The binder covered a stretch of β-sheet on invasion protein IalB from Alphaproteobacteria, together with neighboring loops and the C-terminal tail. This surface mixed exposed hydrophobic side chains with several arginines. Every structure and binding outcome described here was computed, and none was measured.

Target sequence: MDIRLMYSSARSTWYQFLTTGLLVVFAGTPLTRVDAQQLVPFGDVPATGNFSEAEIATRGRQPDRPLTYTPWRKVCFKATQEAGSKMVCRTTMNGKWDTGQIAIRVDLIERDGDPVARLQIFMPPGSFLQPGIKLTVDQGSPVQIPYVICLTNGCVAGSVATASLIHDLESGQMLVLETVNSNVVGVTNSLPLKEFAEVHQGAPAQIFEQRLEGDWEH

Starting binder, a 65-residue minibinder with three helices: MKGDLDMSPAQIRALSYDQLEILASAREQNKDQVAASDEYDDDDVAEAKSDYQIVLQAYLFKFAK

The predicted pose of the binder on its target:
């Protein structure tokens, strides 16, 4: 099996990725003849996520270990100080373990000139990647967020953030993230949304300017 | 390979700004994790930061265009 994401890490000579290539799906796997009939989605189980959701339900769920959550914070980046320079803004919360290390990060990313926002979620290593992340605001309808890259220190899942999702984040109380660990057990982390609307709609706490150097100018 | 960005400048320039956005997020998280961990030295931290800055700059350059 040659399924990999591009990987990077500060320390490791081999970067772990568990890939969207796990999402390669087992189309050639010999899901036994038993499972061939279950590969045909009907209205009672969603297509790709259905298979993973049924496995999670069978294996059970558990709460994650306690995290300390940072306040929501909006920052923006621009490539130059020239007037009219476009900005990329992100609204972020981190969940930290008691060691101070970041266990969860949620970014809402908004780019000047692009009406479509993006959501990115960083999760620690040890996730079973194929199901993605199940995202629910309070008790609303869940959304599956696929993983897109893994590094030694964790993986990033990402998707479009619809206007409906953003509205839910602004009006909700808890952002509930369910992941699947390496034992195929569902693990839940709940991020508070109390300050999200004010921070998201407000001015950025900081604007960073980046200057391009080296080969990029030649 | 500590924080090694396994991409040439040409390969980085070939990525879309959506791809660079994802890669930049991943490199930022790696940089922060390396900085927070006692198992990495100052050279590891500097390399992870450099890898992040290279991707961030490419992302912002392509986005600004």

Binder helix 2 lay across the sheet, where its Asp18 and Glu21 formed salt bridges with target Arg111 and Arg118. Helix 3 covered target Phe77 and Val88 and reached the tail, while helix 1 touched target Trp216. Each design was made from, and compared with, the best one so far, called the reference.

## Design 1: Ser37Met/Glu39Ile

The Ser37Met/Glu39Ile variant was predicted to bind about as strongly as the reference, the starting binder. Met37 rested against target Gln101, which serine had only grazed, and position 39 made no lasting contact with either side chain. The pose shifted, and binder Gln33 lost contact with target Asn153. A more hydrophobic loop brought no net benefit, and the pair was not kept.

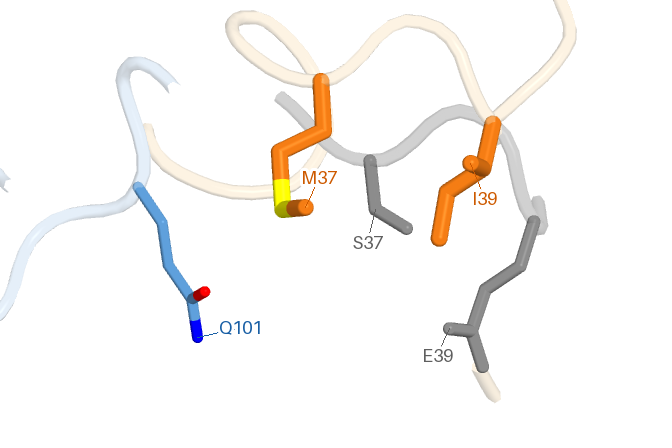
Ser37Met/Glu39Ile beside target Gln101, with old side chains in gray, new ones in orange and the target residue in blue. Dashes in these pictures mark polar contacts in a single prediction; some don't hold up in repeat predictions, and the text doesn't count them.

## Design 2: Asn30Asp/Tyr59Leu

Modeled here was Asn30Asp/Tyr59Leu, and it appeared to impair binding. Asn30 had hydrogen-bonded to target Asn153, and Tyr59 had lain against target Val88 and Arg111. The variant could not be placed reliably and was dropped. Aspartate lacks the amide's hydrogen-bond donor and leucine has less reach than tyrosine, so either change could have been responsible.

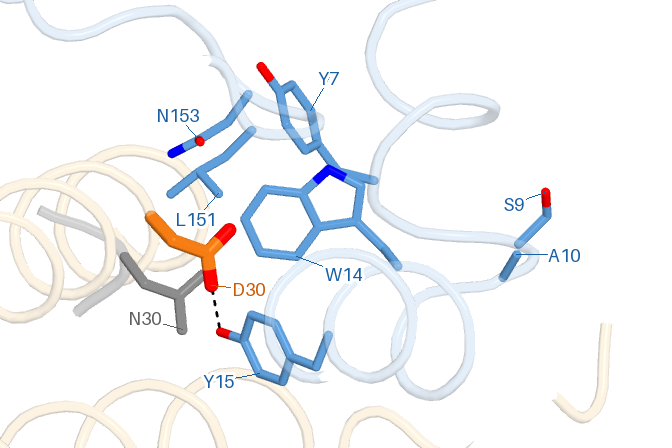
Asn30Asp, with target residues including Leu151 and Asn153.

## Design 3: Leu60Lys/Phe63Pro

Leu60Lys/Phe63Pro seemed to hurt predicted binding severely. Leu60 had contacted target Phe77 and Gln210, while Phe63 had nestled among target Lys86, Met87, Val88, Arg111 and Asp112. No trustworthy pose emerged, and the pair was discarded. Lysine probably put a charge where a nonpolar group fitted, while proline removed a broad ring and may have broken the helix end, but their effects were not separated.

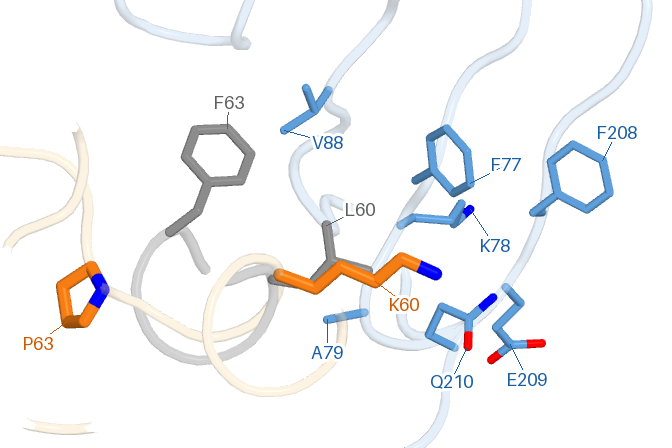
Leu60Lys/Phe63Pro laid onto the earlier design's pose, with target Phe77, Val88 and Gln210 among the residues drawn.

## Design 4: Leu56Tyr

The binder with Leu56Tyr was a stronger predicted hit than the reference. On helix 3, Leu56 had touched target Phe77 and Gln210, whereas tyrosine kept only Phe77. As the pose shifted, binder Phe61 gained target Glu213 and Asp215, binder Asp18 settled against target Arg118, and binder Tyr59 lost target Val88. The benefit may have come from pairing two aromatic rings, from the altered seating, or both. This design became the reference.

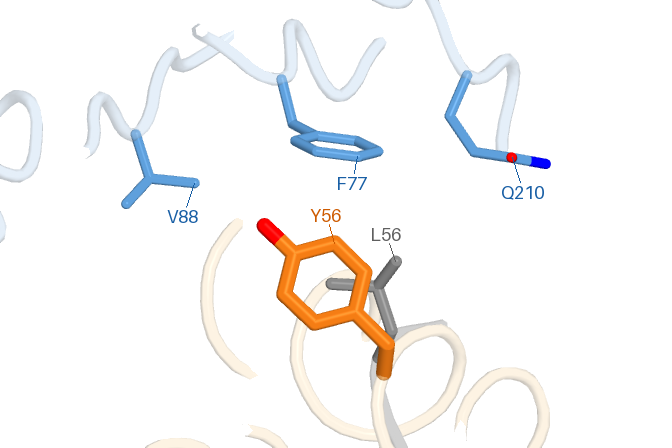
Leu56Tyr with target Phe77, Val88 and Gln210.

## Design 5: Phe61His

With Phe61His, binding would probably be compromised, according to the prediction. Phe61 on helix 3 had spanned Leu212, Glu213, Asp215 and Trp216 in the target's tail, but histidine retained only Leu212 and Trp216. Binder Ile12 also came away from target Trp216. The smaller, more polar ring presumably covered the tail less well, and phenylalanine stayed.

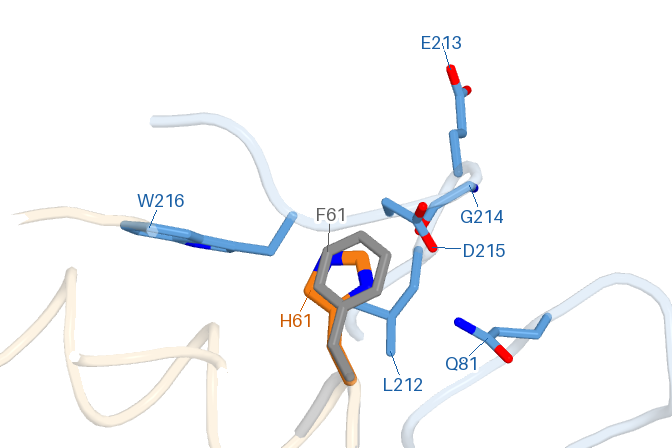
Phe61His with target Gln81 and the segment from Leu212 to Trp216.

## Design 6: Arg13Val/Tyr52Trp

The Arg13Val/Tyr52Trp variant seemed, as modeled, to bind less strongly than the reference. Valine still touched target Trp216, as arginine had, and position 52 had no consistent target contact before or after. The pose moved, however, costing binder Ile12 its contact with target Trp216 and binder Glu28 its salt bridge to target Arg105. The damage may therefore have been indirect, and it could not be assigned to one substitution. Neither was kept.

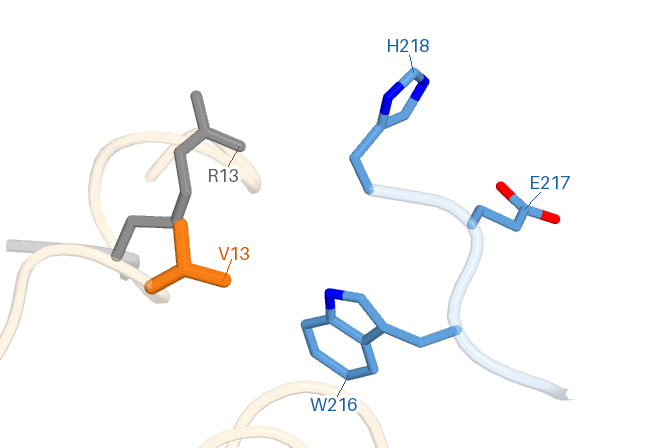
Arg13Val with target Trp216, Glu217 and His218.

## Design 7: Asp32Val

The substitution modeled next was Asp32Val, which appeared to weaken binding. In the reference, Asp32 on helix 2 only brushed target Ile102 and Arg105, and valine brushed Ile102 alone. Elsewhere, binder Asp4 lost its hydrogen bonds to target Thr152. The faint local contacts explained little, although Asp32 had formed a salt bridge with target Arg105 in the starting binder, so its charge may have mattered. Valine is also a poor helix former. Aspartate was retained.

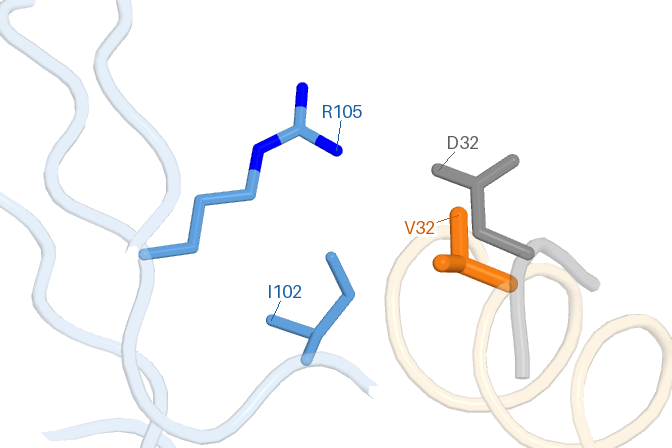
Asp32Val with target Ile102 and Arg105.

## Design 8: Leu5Pro/Gln57Tyr

Leu5Pro/Gln57Tyr seemed not to matter for predicted binding. Proline gave up a marginal contact between the binder's N-terminal loop and target Leu151. Gln57 had hydrogen-bonded to target Gln210, whereas Tyr57 lay against target Gln210 and Leu212 and bonded to the backbone of Glu213. In the shifted pose, binder Phe61 lost target Glu213 and Asp215, so gains and losses may have canceled. The reference stood.

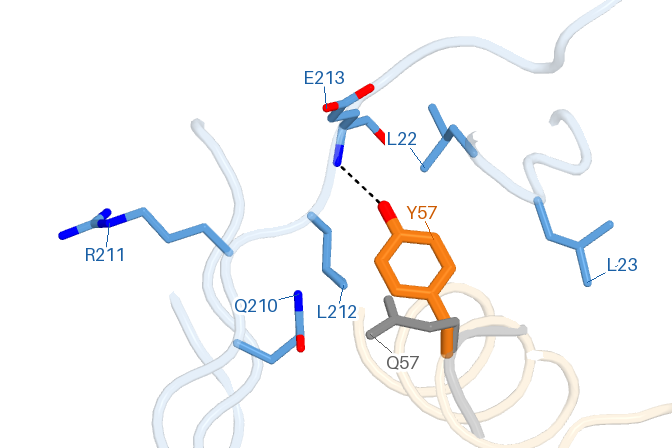
Gln57Tyr, with the old binder laid onto the new pose, near target Gln210, Arg211, Leu212 and Glu213.

## Design 9: Gln29Phe

The binder with Gln29Phe was a far stronger predicted hit than the reference. Gln29, in the middle of helix 2, had rested on target Arg105 and Phe122. Phenylalanine kept both and also reached target Ile102, Met123 and Gly154. Nearby, binder Ser25 gained contact with target Phe122, and binder Asn30 hydrogen-bonded to the backbone of target Asn153.

The ring probably filled a largely nonpolar patch that an amide covered poorly. The improvement came even though binder Glu28 lost its salt bridge to target Arg105. Phe29 joined Tyr56 in the new reference.

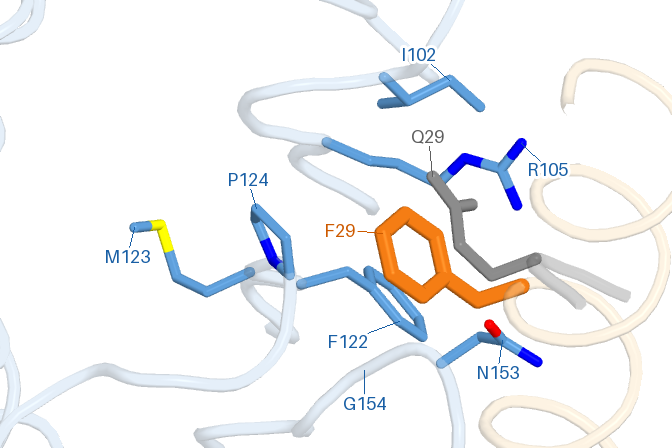
Gln29Phe with target residues including Ile102, Arg105, Phe122, Met123 and Gly154.

## Design 10: Tyr17Leu/Asn30Tyr

If Tyr17Leu/Asn30Tyr were made, binding would be expected to stay about the same. Leu17, near the start of helix 2, contacted target Arg111 just as tyrosine had. Tyr30 remained against target Asn153 but lacked asparagine's hydrogen bonds to its side chain and backbone, and binder Tyr40 lost its own bond to that residue. A level result can hide opposing effects of two substitutions. The reference was unchanged.

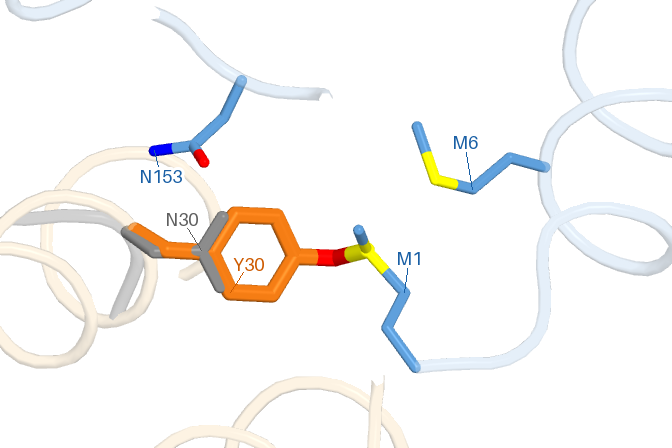
Asn30Tyr, with the old binder laid onto the new pose, alongside target Met1, Met6 and Asn153.

## Design 11: Ser37His

The Ser37His variant seemed, in the prediction, to bind about as strongly as the reference. Histidine lay against target Gln101 and hydrogen-bonded to it, where serine had scarcely reached. A bond at the rim may do little more than replace one to water, and methionine here had also added contact in a design that made no headway. The substitution was not adopted.

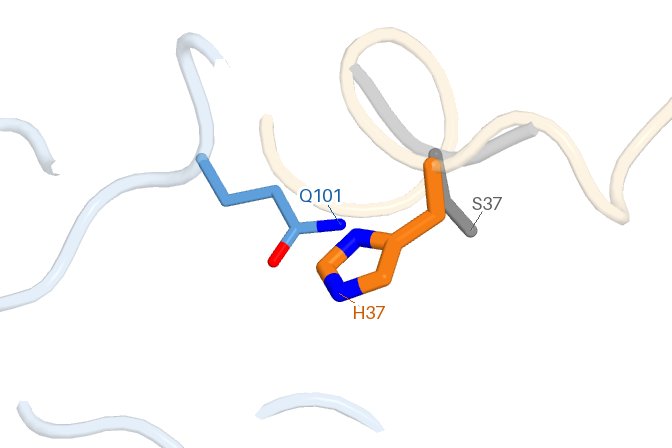
Ser37His with target Gln101.

## Design 12: Ala36Tyr

Modeled in this case was Ala36Tyr, and it appeared to leave binding unaffected. Alanine, at the end of helix 2, had touched only target Gln101. Tyrosine extended over target Thr99, Gly100 and Gln101 and hydrogen-bonded to Thr99, while binder Gln33 lost its packing against target Ile102. That loss, or the cost of ordering a target loop, may have offset the added surface. Alanine stayed.

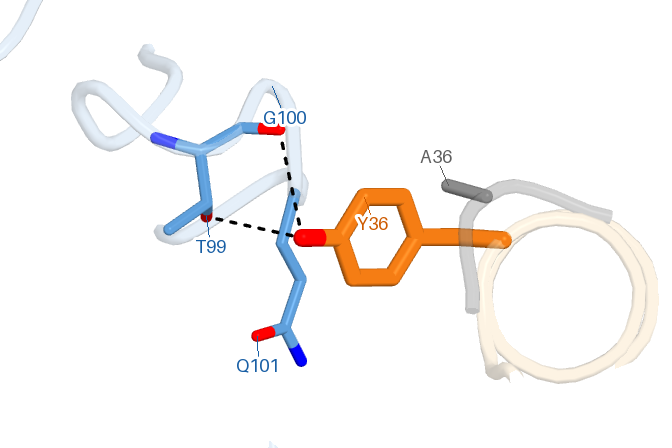
Ala36Tyr with target Thr99, Gly100 and Gln101.

## Design 13: Tyr17Leu/Glu28Asn

Tyr17Leu/Glu28Asn seemed to help predicted binding. Leu17 preserved the contact with target Arg111, and binder Tyr59 now reached that arginine too. Glu28 on helix 2 had formed a salt bridge with target Arg90, whereas asparagine only skimmed Arg90 and Arg105.

These contacts did not readily explain the gain. Leucine may have made room for Tyr59, but that contact had not been gained in design 10, and neither substitution was tested alone. Both were carried into the new reference.

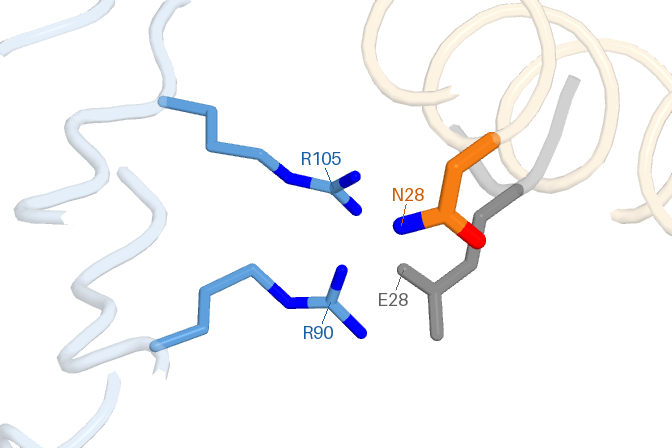
Glu28Asn with target Arg90 and Arg105.

## Design 14: Ala26Ile/Phe63Leu

The binder with Ala26Ile/Phe63Leu was computed to be a hit comparable to the reference. Ala26 on helix 2 had touched target Leu151, and isoleucine added target Phe122, Cys155 and Val156. Leu63 kept target Lys86, Val88 and Arg111 but lost Met87, Asp112 and the hydrogen bond from its own backbone to Lys86. Binder Asn30 also loosened its hold on target Asn153. Fuller packing at one site may have balanced thinner packing elsewhere, and the pair was set aside.

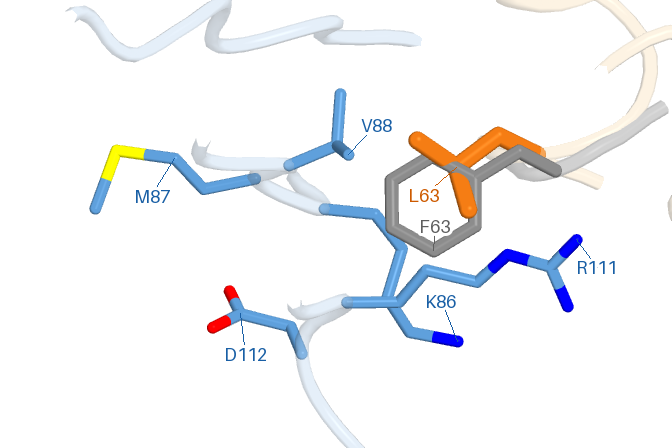
Phe63Leu with target Lys86, Met87, Val88, Arg111 and Asp112.

## Design 15: Ala58Met

With Ala58Met, predicted binding would probably be untouched. Both side chains met target Trp216 from helix 3, but with methionine present, binder Pro9, Ile12 and Arg13 all lost that tryptophan. Helix 3 meanwhile gained contacts with target Phe77, Ala79 and Gln81. The longer side chain apparently traded one set of contacts for another, and it was not kept.

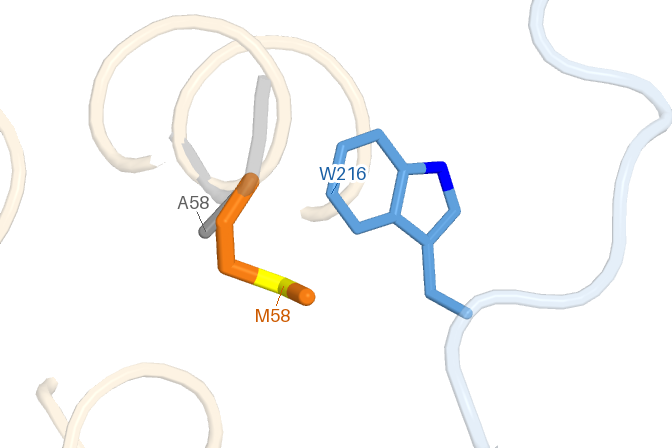
Ala58Met with target Trp216.

## Design 16: Lys65His

The Lys65His variant was predicted to bind about as strongly as the reference. The binder's terminal lysine had hydrogen-bonded through its backbone to target Lys86, while histidine leaned on target Gln81 instead. Binder Leu60 gained target Phe77, but binder Pro9 and Ile12 lost target Trp216. This looked like an even exchange, and lysine remained.

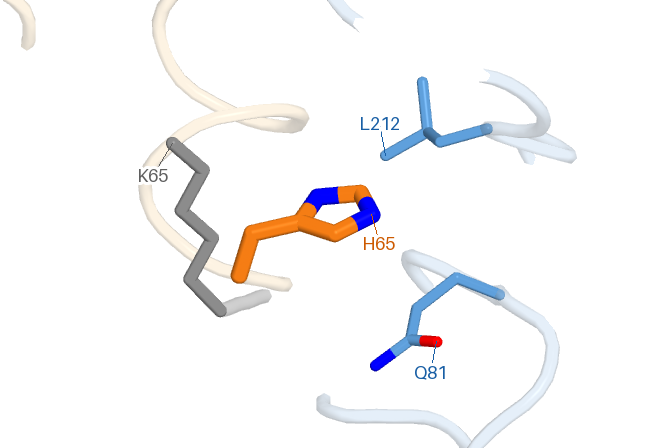
Lys65His with target Gln81 and Leu212.

## The best design and what the target wants

Design 13 was the best overall. It carried Tyr17Leu/Glu28Asn/Gln29Phe/Leu56Tyr, ranked far above the starting binder in predicted binding, and had a confidently modeled interface.

Final sequence: MKGDLDMSPAQIRALSLDQLEILASARNFNKDQVAASDEYDDDDVAEAKSDYQIVYQAYLFKFAK

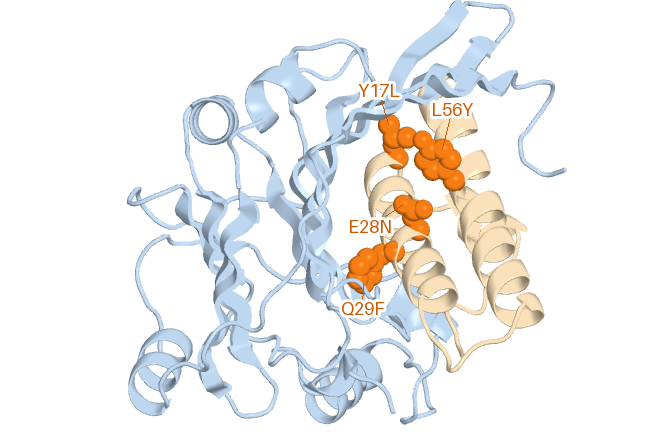
The whole final complex, with the target in pale blue, the binder in pale orange and the side chains that differ from the start as orange spheres.

The predictions most clearly favored aromatic side chains at two binder positions: phenylalanine at 29, on the patch around target Phe122, and tyrosine at 56, against target Phe77. They also preferred phenylalanine to histidine at 61, along the target's tail. Nonpolar residues looked suitable at binder positions 60 and 63, with leucine tolerated at 63 alongside Ile26, though that evidence came only from paired substitutions.

Around these anchors, the favored design kept binder Asp18 and Glu21 opposite target Arg111 and Arg118, Asp32 opposite target Arg105, and Asn30 bonded to target Asn153. Not every salt bridge was needed, since binder Leu17 and Asn28 together outranked Tyr17 and Glu28.

The predictions argued against valine at 32, against the pairs Asn30Asp/Tyr59Leu and Arg13Val/Tyr52Trp, and above all against Leu60Lys/Phe63Pro. Substitutions at binder positions 36, 37, 57, 58 and 65 added or rearranged contacts with no predicted gain, so extra contact alone was a poor guide on this surface.